User: The target is the C-terminal cupin domain of a bacterial type II phosphomannose isomerase: MDSGRRDRHHARRIPHTRPPLNREDTNRAGTRERGDRPWGYYLVLYEEEGCKVKRFLVRPGKRLSLQRHKYRAEHWHLVRGDALVTRDGEEIRMQAGQSLDIPLGAVHRIENVGQEDVVVIEVQSGTYLGEDDIERFEDDFGRV
The starting design is a 71-residue minibinder: DDDDEDEGGVVTEEDVAAAEARVRFMQLVMPRILKAGLGPRTLRSLLRSARRRLAKAQRRLARLRRRLRQQ
Where do they meet?

Model: Every structure and outcome here is a computed prediction, and none comes from an experiment. Two binder helices and their connecting loop lie against the target's strands. The site includes the target's nonpolar Leu45, Cys51, Val53, Ile121 and Val123, the rings of Tyr46, His75 and His77, and the acidic Glu48 and Asp101. Each mutation is made in the binder and judged against the parent sequence, meaning the best design so far.

User: What does Leu46→Asn do in helix 2?

Model: It is predicted to weaken binding greatly. Leu46 rests against the target's His77 and Ile121, whereas the asparagine design cannot be placed reliably. An amide is probably a poor substitute for that hydrocarbon surface.

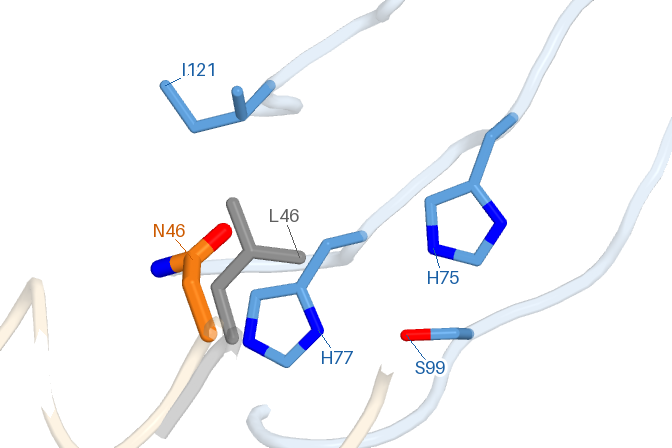
Leu46→Asn laid onto the parent's pose, with the old side chain gray, the new one orange and target His75, His77, Ser99 and Ile121 blue. Only one of the repeated predictions is pictured each time, with dashes for its possible hydrogen bonds; some don't hold up in repeat predictions, and the text doesn't count them.

User: And Ser49→His, a turn further along?

Model: The predicted effect is strongly negative. Ser49 hydrogen-bonds to target Ser99, and with histidine no dependable binding arrangement emerges. The ring may be too large for a spacing that suits a hydroxyl.

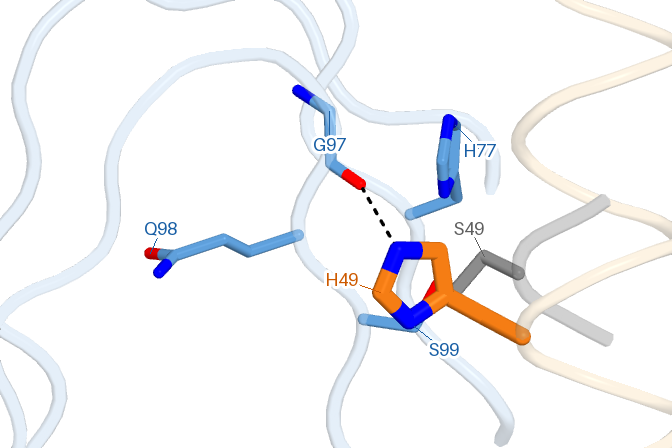
Ser49→His beside target His77, Gly97, Gln98 and Ser99.

User: How does Thr42→Ile fare, early in helix 2?

Model: It is predicted to be harmless but no help, so the parent sequence stays. Threonine only grazes target Val79 and Ile121. Isoleucine settles against Val79, but that extra nonpolar contact seems to count for little.

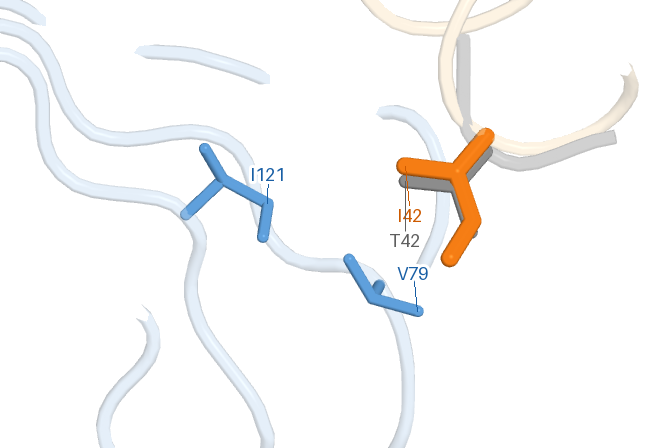
Thr42→Ile with target Val79 and Ile121.

User: What about Leu46→Ser?

Model: This is expected to reduce affinity sharply. The design has no trustworthy placement, and serine is probably too short and polar to replace leucine's packing against target His77 and Ile121.

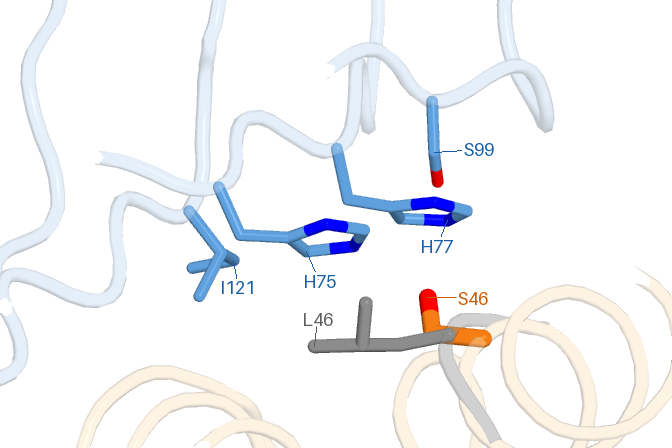
Leu46→Ser overlaid on the parent's pose, near target His77 and Ile121.

User: What happens with Ala36→Lys in helix 1?

Model: It is predicted to impair binding severely. Alanine's methyl group nestles against target Leu45 and Val53, and with lysine the binder's position becomes uncertain. A long, charged side chain likely fits badly in this close, nonpolar spot.

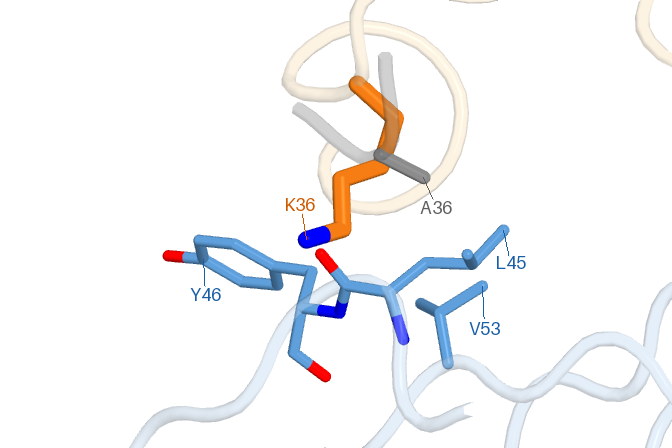
Ala36→Lys superimposed on the parent's pose, with target Leu45, Tyr46 and Val53.

User: And its neighbor, Lys35→Arg?

Model: The mutation is predicted to weaken binding. Both side chains lie against target Tyr46, hydrogen-bond to it and form a salt bridge with target Glu48, so the contacts do not explain the loss.

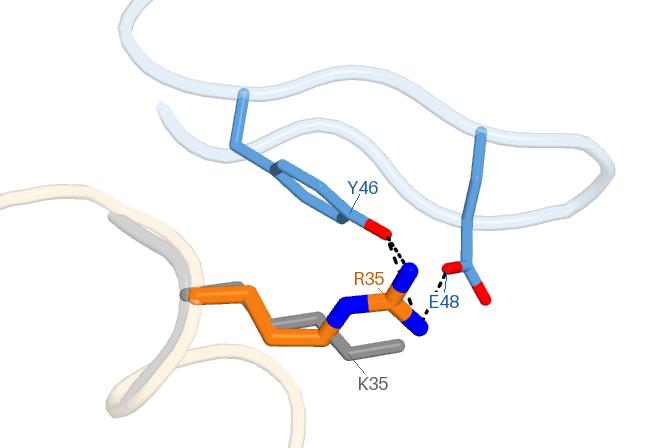
Lys35→Arg beside target Tyr46 and Glu48.

User: What does Ser45→Ile do in helix 2?

Model: It is predicted to be very harmful. Ser45 makes a hydrogen bond with target His77, while the isoleucine design yields no convincing complex. Losing the hydroxyl, adding branched bulk, or both could be responsible.

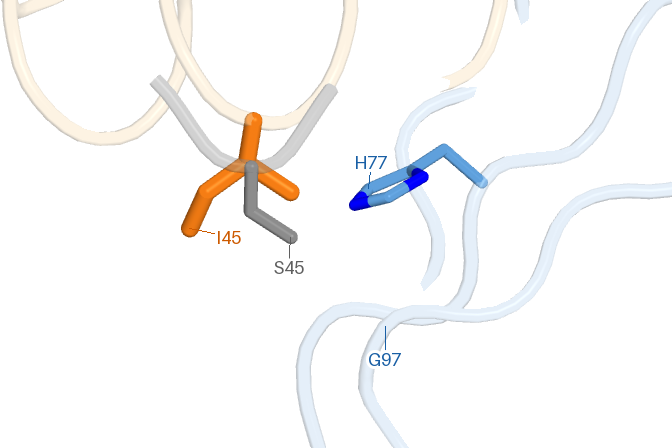
Ser45→Ile near target His77 and Gly97.

User: How about Ala36→Met?

Model: The predicted effect is negative, and large. Where alanine fits against target Leu45 and Val53, methionine leaves the docking unresolved. Since methionine is uncharged and nonpolar, size looks like the problem it shares with lysine.

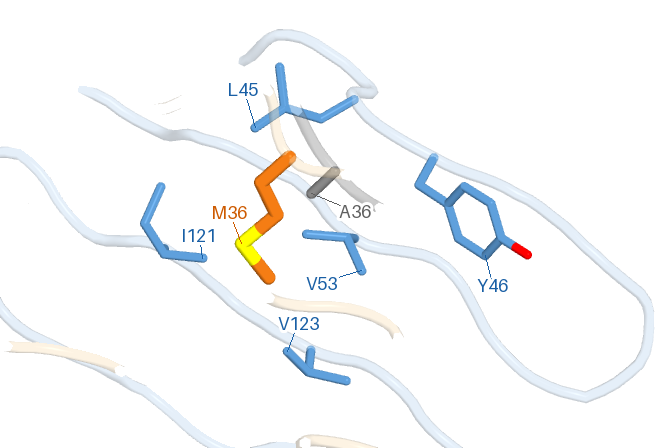
Ala36→Met among target Leu45, Tyr46, Val53, Ile121 and Val123.

User: What comes of Arg32→Val in helix 1?

Model: It is expected to enhance affinity, and this design becomes the parent sequence. Arginine forms a salt bridge with target Glu48 and touches Cys51. Valine gives up the bridge, keeps Cys51 and adds the target's Tyr46 and Val123. A compact hydrocarbon apparently suits this largely nonpolar patch better than a long, charged chain.

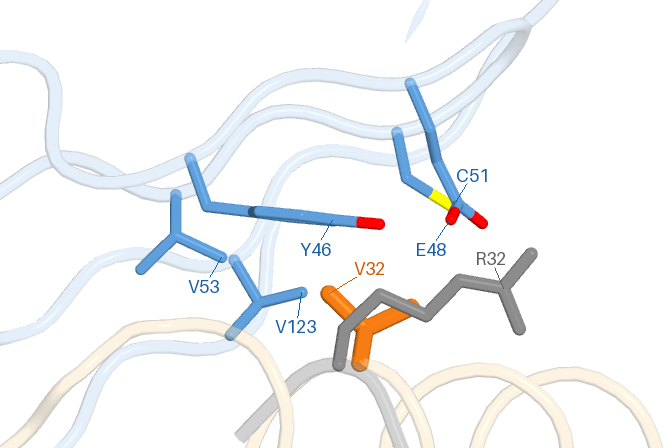
Arg32→Val with target Tyr46, Glu48, Cys51, Val53 and Val123.

User: With Val32 in place, what does Leu38→Thr do in the loop?

Model: It is predicted to weaken binding substantially. Leu38 leans on target Ile121, and its backbone hydrogen-bonds to target Asn27. Threonine merely brushes the target's Leu45 and Ile121, the hydrogen bond is gone and the binder shifts. Leucine's reach may help anchor the loop.

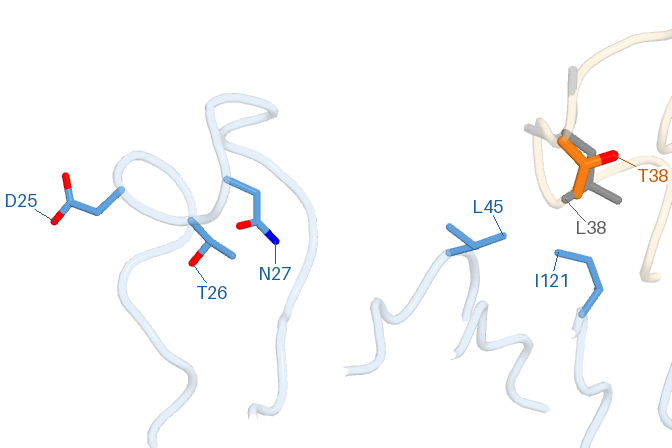
Leu38→Thr near target Asn27, Leu45 and Ile121.

User: And Lys35→Ser?

Model: This one is expected to reduce affinity. Serine still touches target Tyr46 but loses lysine's salt bridge to Glu48. A new bridge elsewhere, between binder Asp2 and target Arg87, does not seem to compensate. Given the arginine result, positive charge alone is unlikely to explain the preference for lysine.

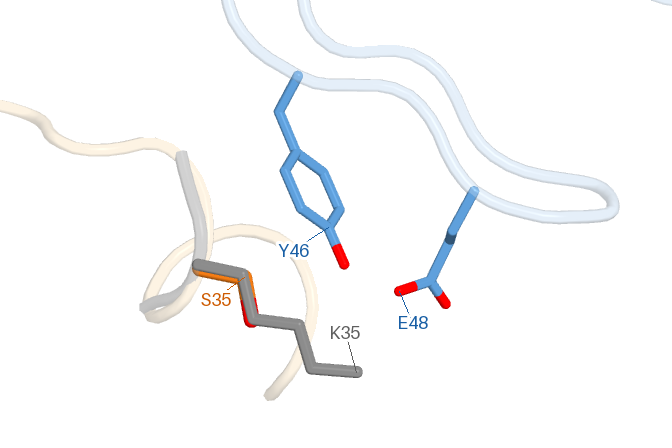
Lys35→Ser beside target Tyr46 and Glu48.

User: What is the effect of Phe25→Leu in helix 1?

Model: It is predicted to impair binding greatly. The phenyl ring spans target Ala73, Glu74, His75, Asp101 and Ser125, of which leucine retains only Ser125. The binder also moves: its Met26 and Val29 leave target His75, its Arg53 stops packing against target Ser99, and its Val32 meets target Glu48. The broad, flat ring probably helps seat the whole helix.

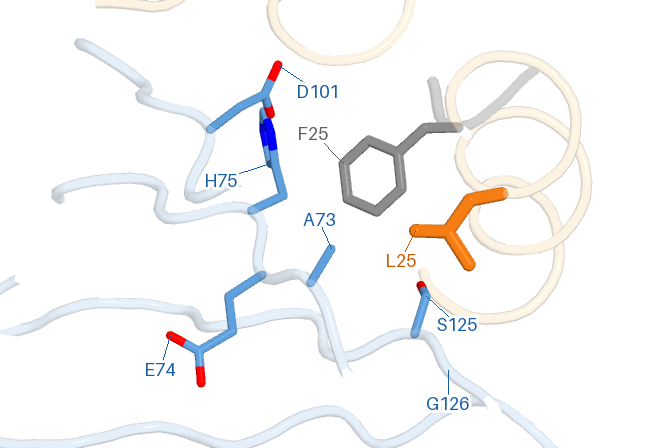
Phe25→Leu with target Ala73, Glu74, His75, Asp101 and Ser125.

User: How does Thr42→Tyr compare?

Model: Its predicted effect is strongly negative. In the current parent sequence, Thr42 hydrogen-bonds to target Asp25 and the backbone of target Glu24, and lies against Asp25 and Ile121. With tyrosine, no reliable placement is found. Isoleucine is tolerated in the earlier parent, so the ring's bulk is a plausible cause, though lost hydrogen bonds may contribute.

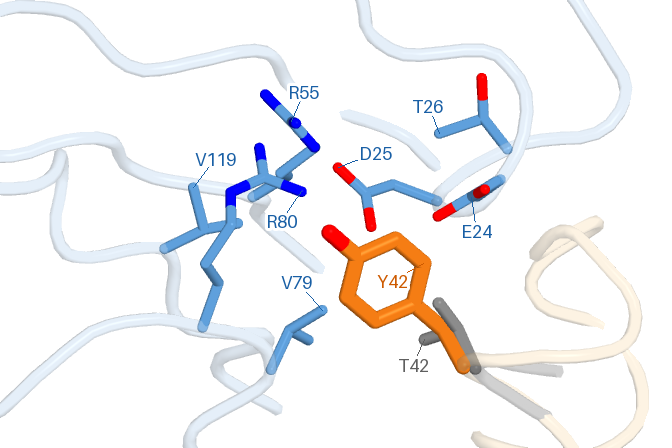
Thr42→Tyr laid onto the parent's pose, near target Glu24, Asp25, Arg55 and Val79.

User: What about Val32→Trp?

Model: It is predicted to be harmful. Tryptophan keeps valine's contacts with target Cys51 and Val123 and adds a hydrogen bond to Glu48, but loses Tyr46. As with arginine, reaching Glu48 from here seems to be worth less than a compact fit.

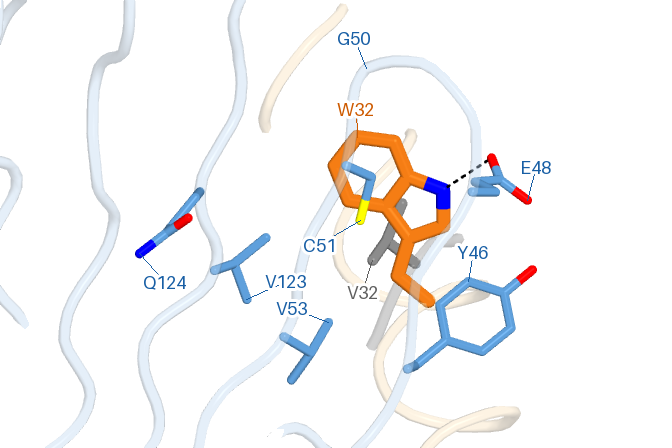
Val32→Trp among target Tyr46, Glu48, Cys51 and Val123.

User: And Pro31→Arg, next door in helix 1?

Model: This is predicted to strengthen binding, and Arg31 joins Val32 in the parent sequence. Proline has no lasting contact with the target, whereas arginine forms a salt bridge with its Glu48. Binder Leu28, Val32 and Ala36 also gain packing against target Cys51, Val53 and Leu45, respectively, while binder Phe25 loses target Ala73. The benefit may come from the charge pair, from a more regular helix once proline is gone, or from both.

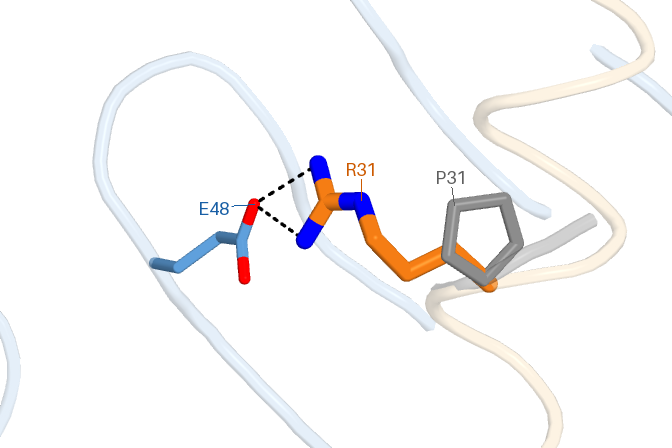
Pro31→Arg with target Glu48.

User: On that parent sequence, what does Leu46→Val do?

Model: It is expected to leave affinity about the same, and is not carried forward. Valine preserves leucine's contacts with target His77 and Ile121, and binder Thr42 picks up target Val79. A shorter branched hydrocarbon appears sufficient.

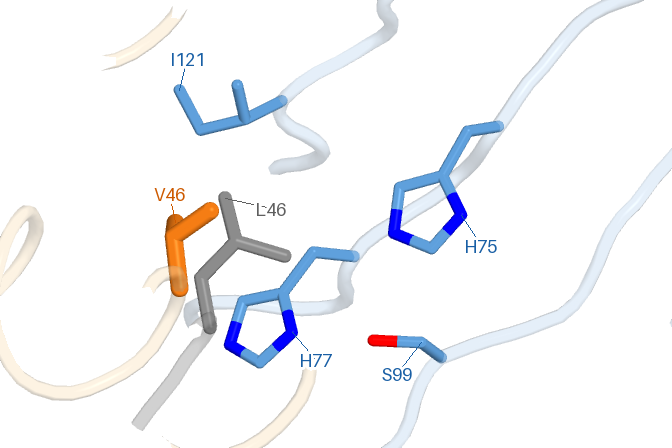
Leu46→Val near target His75, His77, Ser99 and Ile121.

User: How does Ala36→Phe fare?

Model: It is predicted to weaken binding greatly. Phenylalanine keeps alanine's contacts with target Leu45 and Val53 and adds Tyr46. Elsewhere, binder Phe25 gains target Ala73 and Val123, binder Val32 loses target Val53, and binder Thr42 trades target Ile121 for Val79. The added contacts do not account for the outcome, but a large residue here may keep the helix from sitting closely, consistent with lysine and methionine.

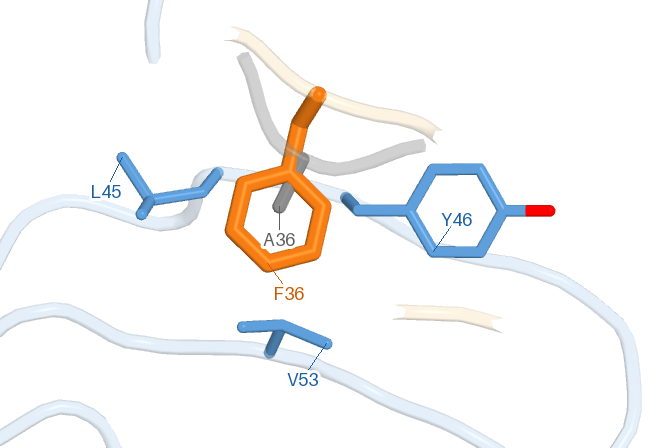
Ala36→Phe beside target Leu45, Tyr46 and Val53.

User: What happens with Leu46→Thr?

Model: The predicted effect is neutral, and leucine stays. Threonine holds on to target His77 but not Ile121, while binder Thr42 gains target Val79. Its methyl group and valine-like shape may supply nonpolar packing that serine and asparagine cannot, although those two are judged against an earlier parent sequence.

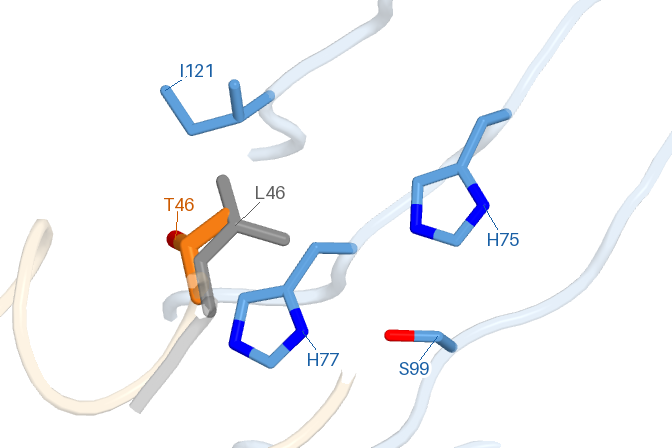
Leu46→Thr with target His75, His77, Ser99 and Ile121.

User: And Leu46→Tyr?

Model: It is predicted to be harmless, with no clear gain, so the parent sequence is unchanged. Like leucine, tyrosine lies against target His77 and Ile121, and it also reaches His75 and Val123. It hydrogen-bonds to the side chain and backbone of target His75, and its own backbone bonds to His77. The cost of burying polar groups may offset these additions.

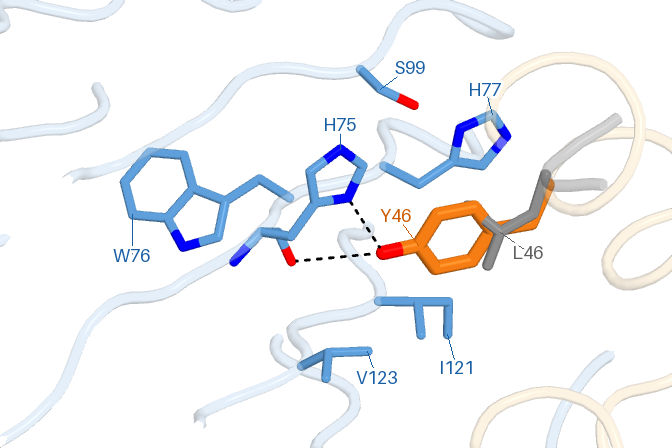
Leu46→Tyr among target His75, His77, Ile121 and Val123.

User: Which design is best overall?

Model: The one carrying Arg32→Val and Pro31→Arg: DDDDEDEGGVVTEEDVAAAEARVRFMQLVMRVILKAGLGPRTLRSLLRSARRRLAKAQRRLARLRRRLRQQ
It is predicted to bind far better than the starting design, and its interface is modelled with confidence.

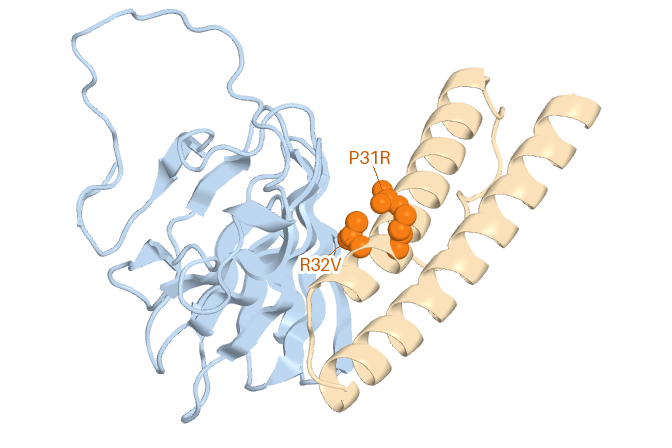
The whole final complex, with the target pale blue, the binder pale orange and the side chains from Pro31→Arg and Arg32→Val as orange spheres.

User: So what does this target want from a binder?

Model: The predictions favor closely fitting nonpolar side chains flanked by charge pairs. In binder helix 1, that means a broad ring at Phe25 against target Glu74, His75 and Ser125, a compact Val32 on target Tyr46, Cys51, Val53 and Val123, and a tiny Ala36 against target Leu45 and Val53. Target Glu48 is best met by binder Arg31 and Lys35, leaving position 32 free for packing. In the loop, Leu38 supplies the nonpolar reach to target Ile121.

In helix 2, they favor the small hydroxyl side chains of Ser45 and Ser49, hydrogen-bonded to target His77 and Ser99. Binder position 42 accepts threonine or isoleucine, and position 46 accepts leucine, valine, threonine or tyrosine, each of those four resting against target His77. Binder Arg22 and Arg53 pair with target Asp101, and binder Met26 and Val29 cover target His75, though no mutation tests them directly.

The predictions argue against bulk at binder positions 36, 45 and 49, proline at 31, arginine or tryptophan at 32, arginine or serine at 35, tyrosine at 42, serine or asparagine at 46, and shrinking Phe25 or Leu38. Across this site, a side chain that fits the available space appears to matter more than one that touches more of the target.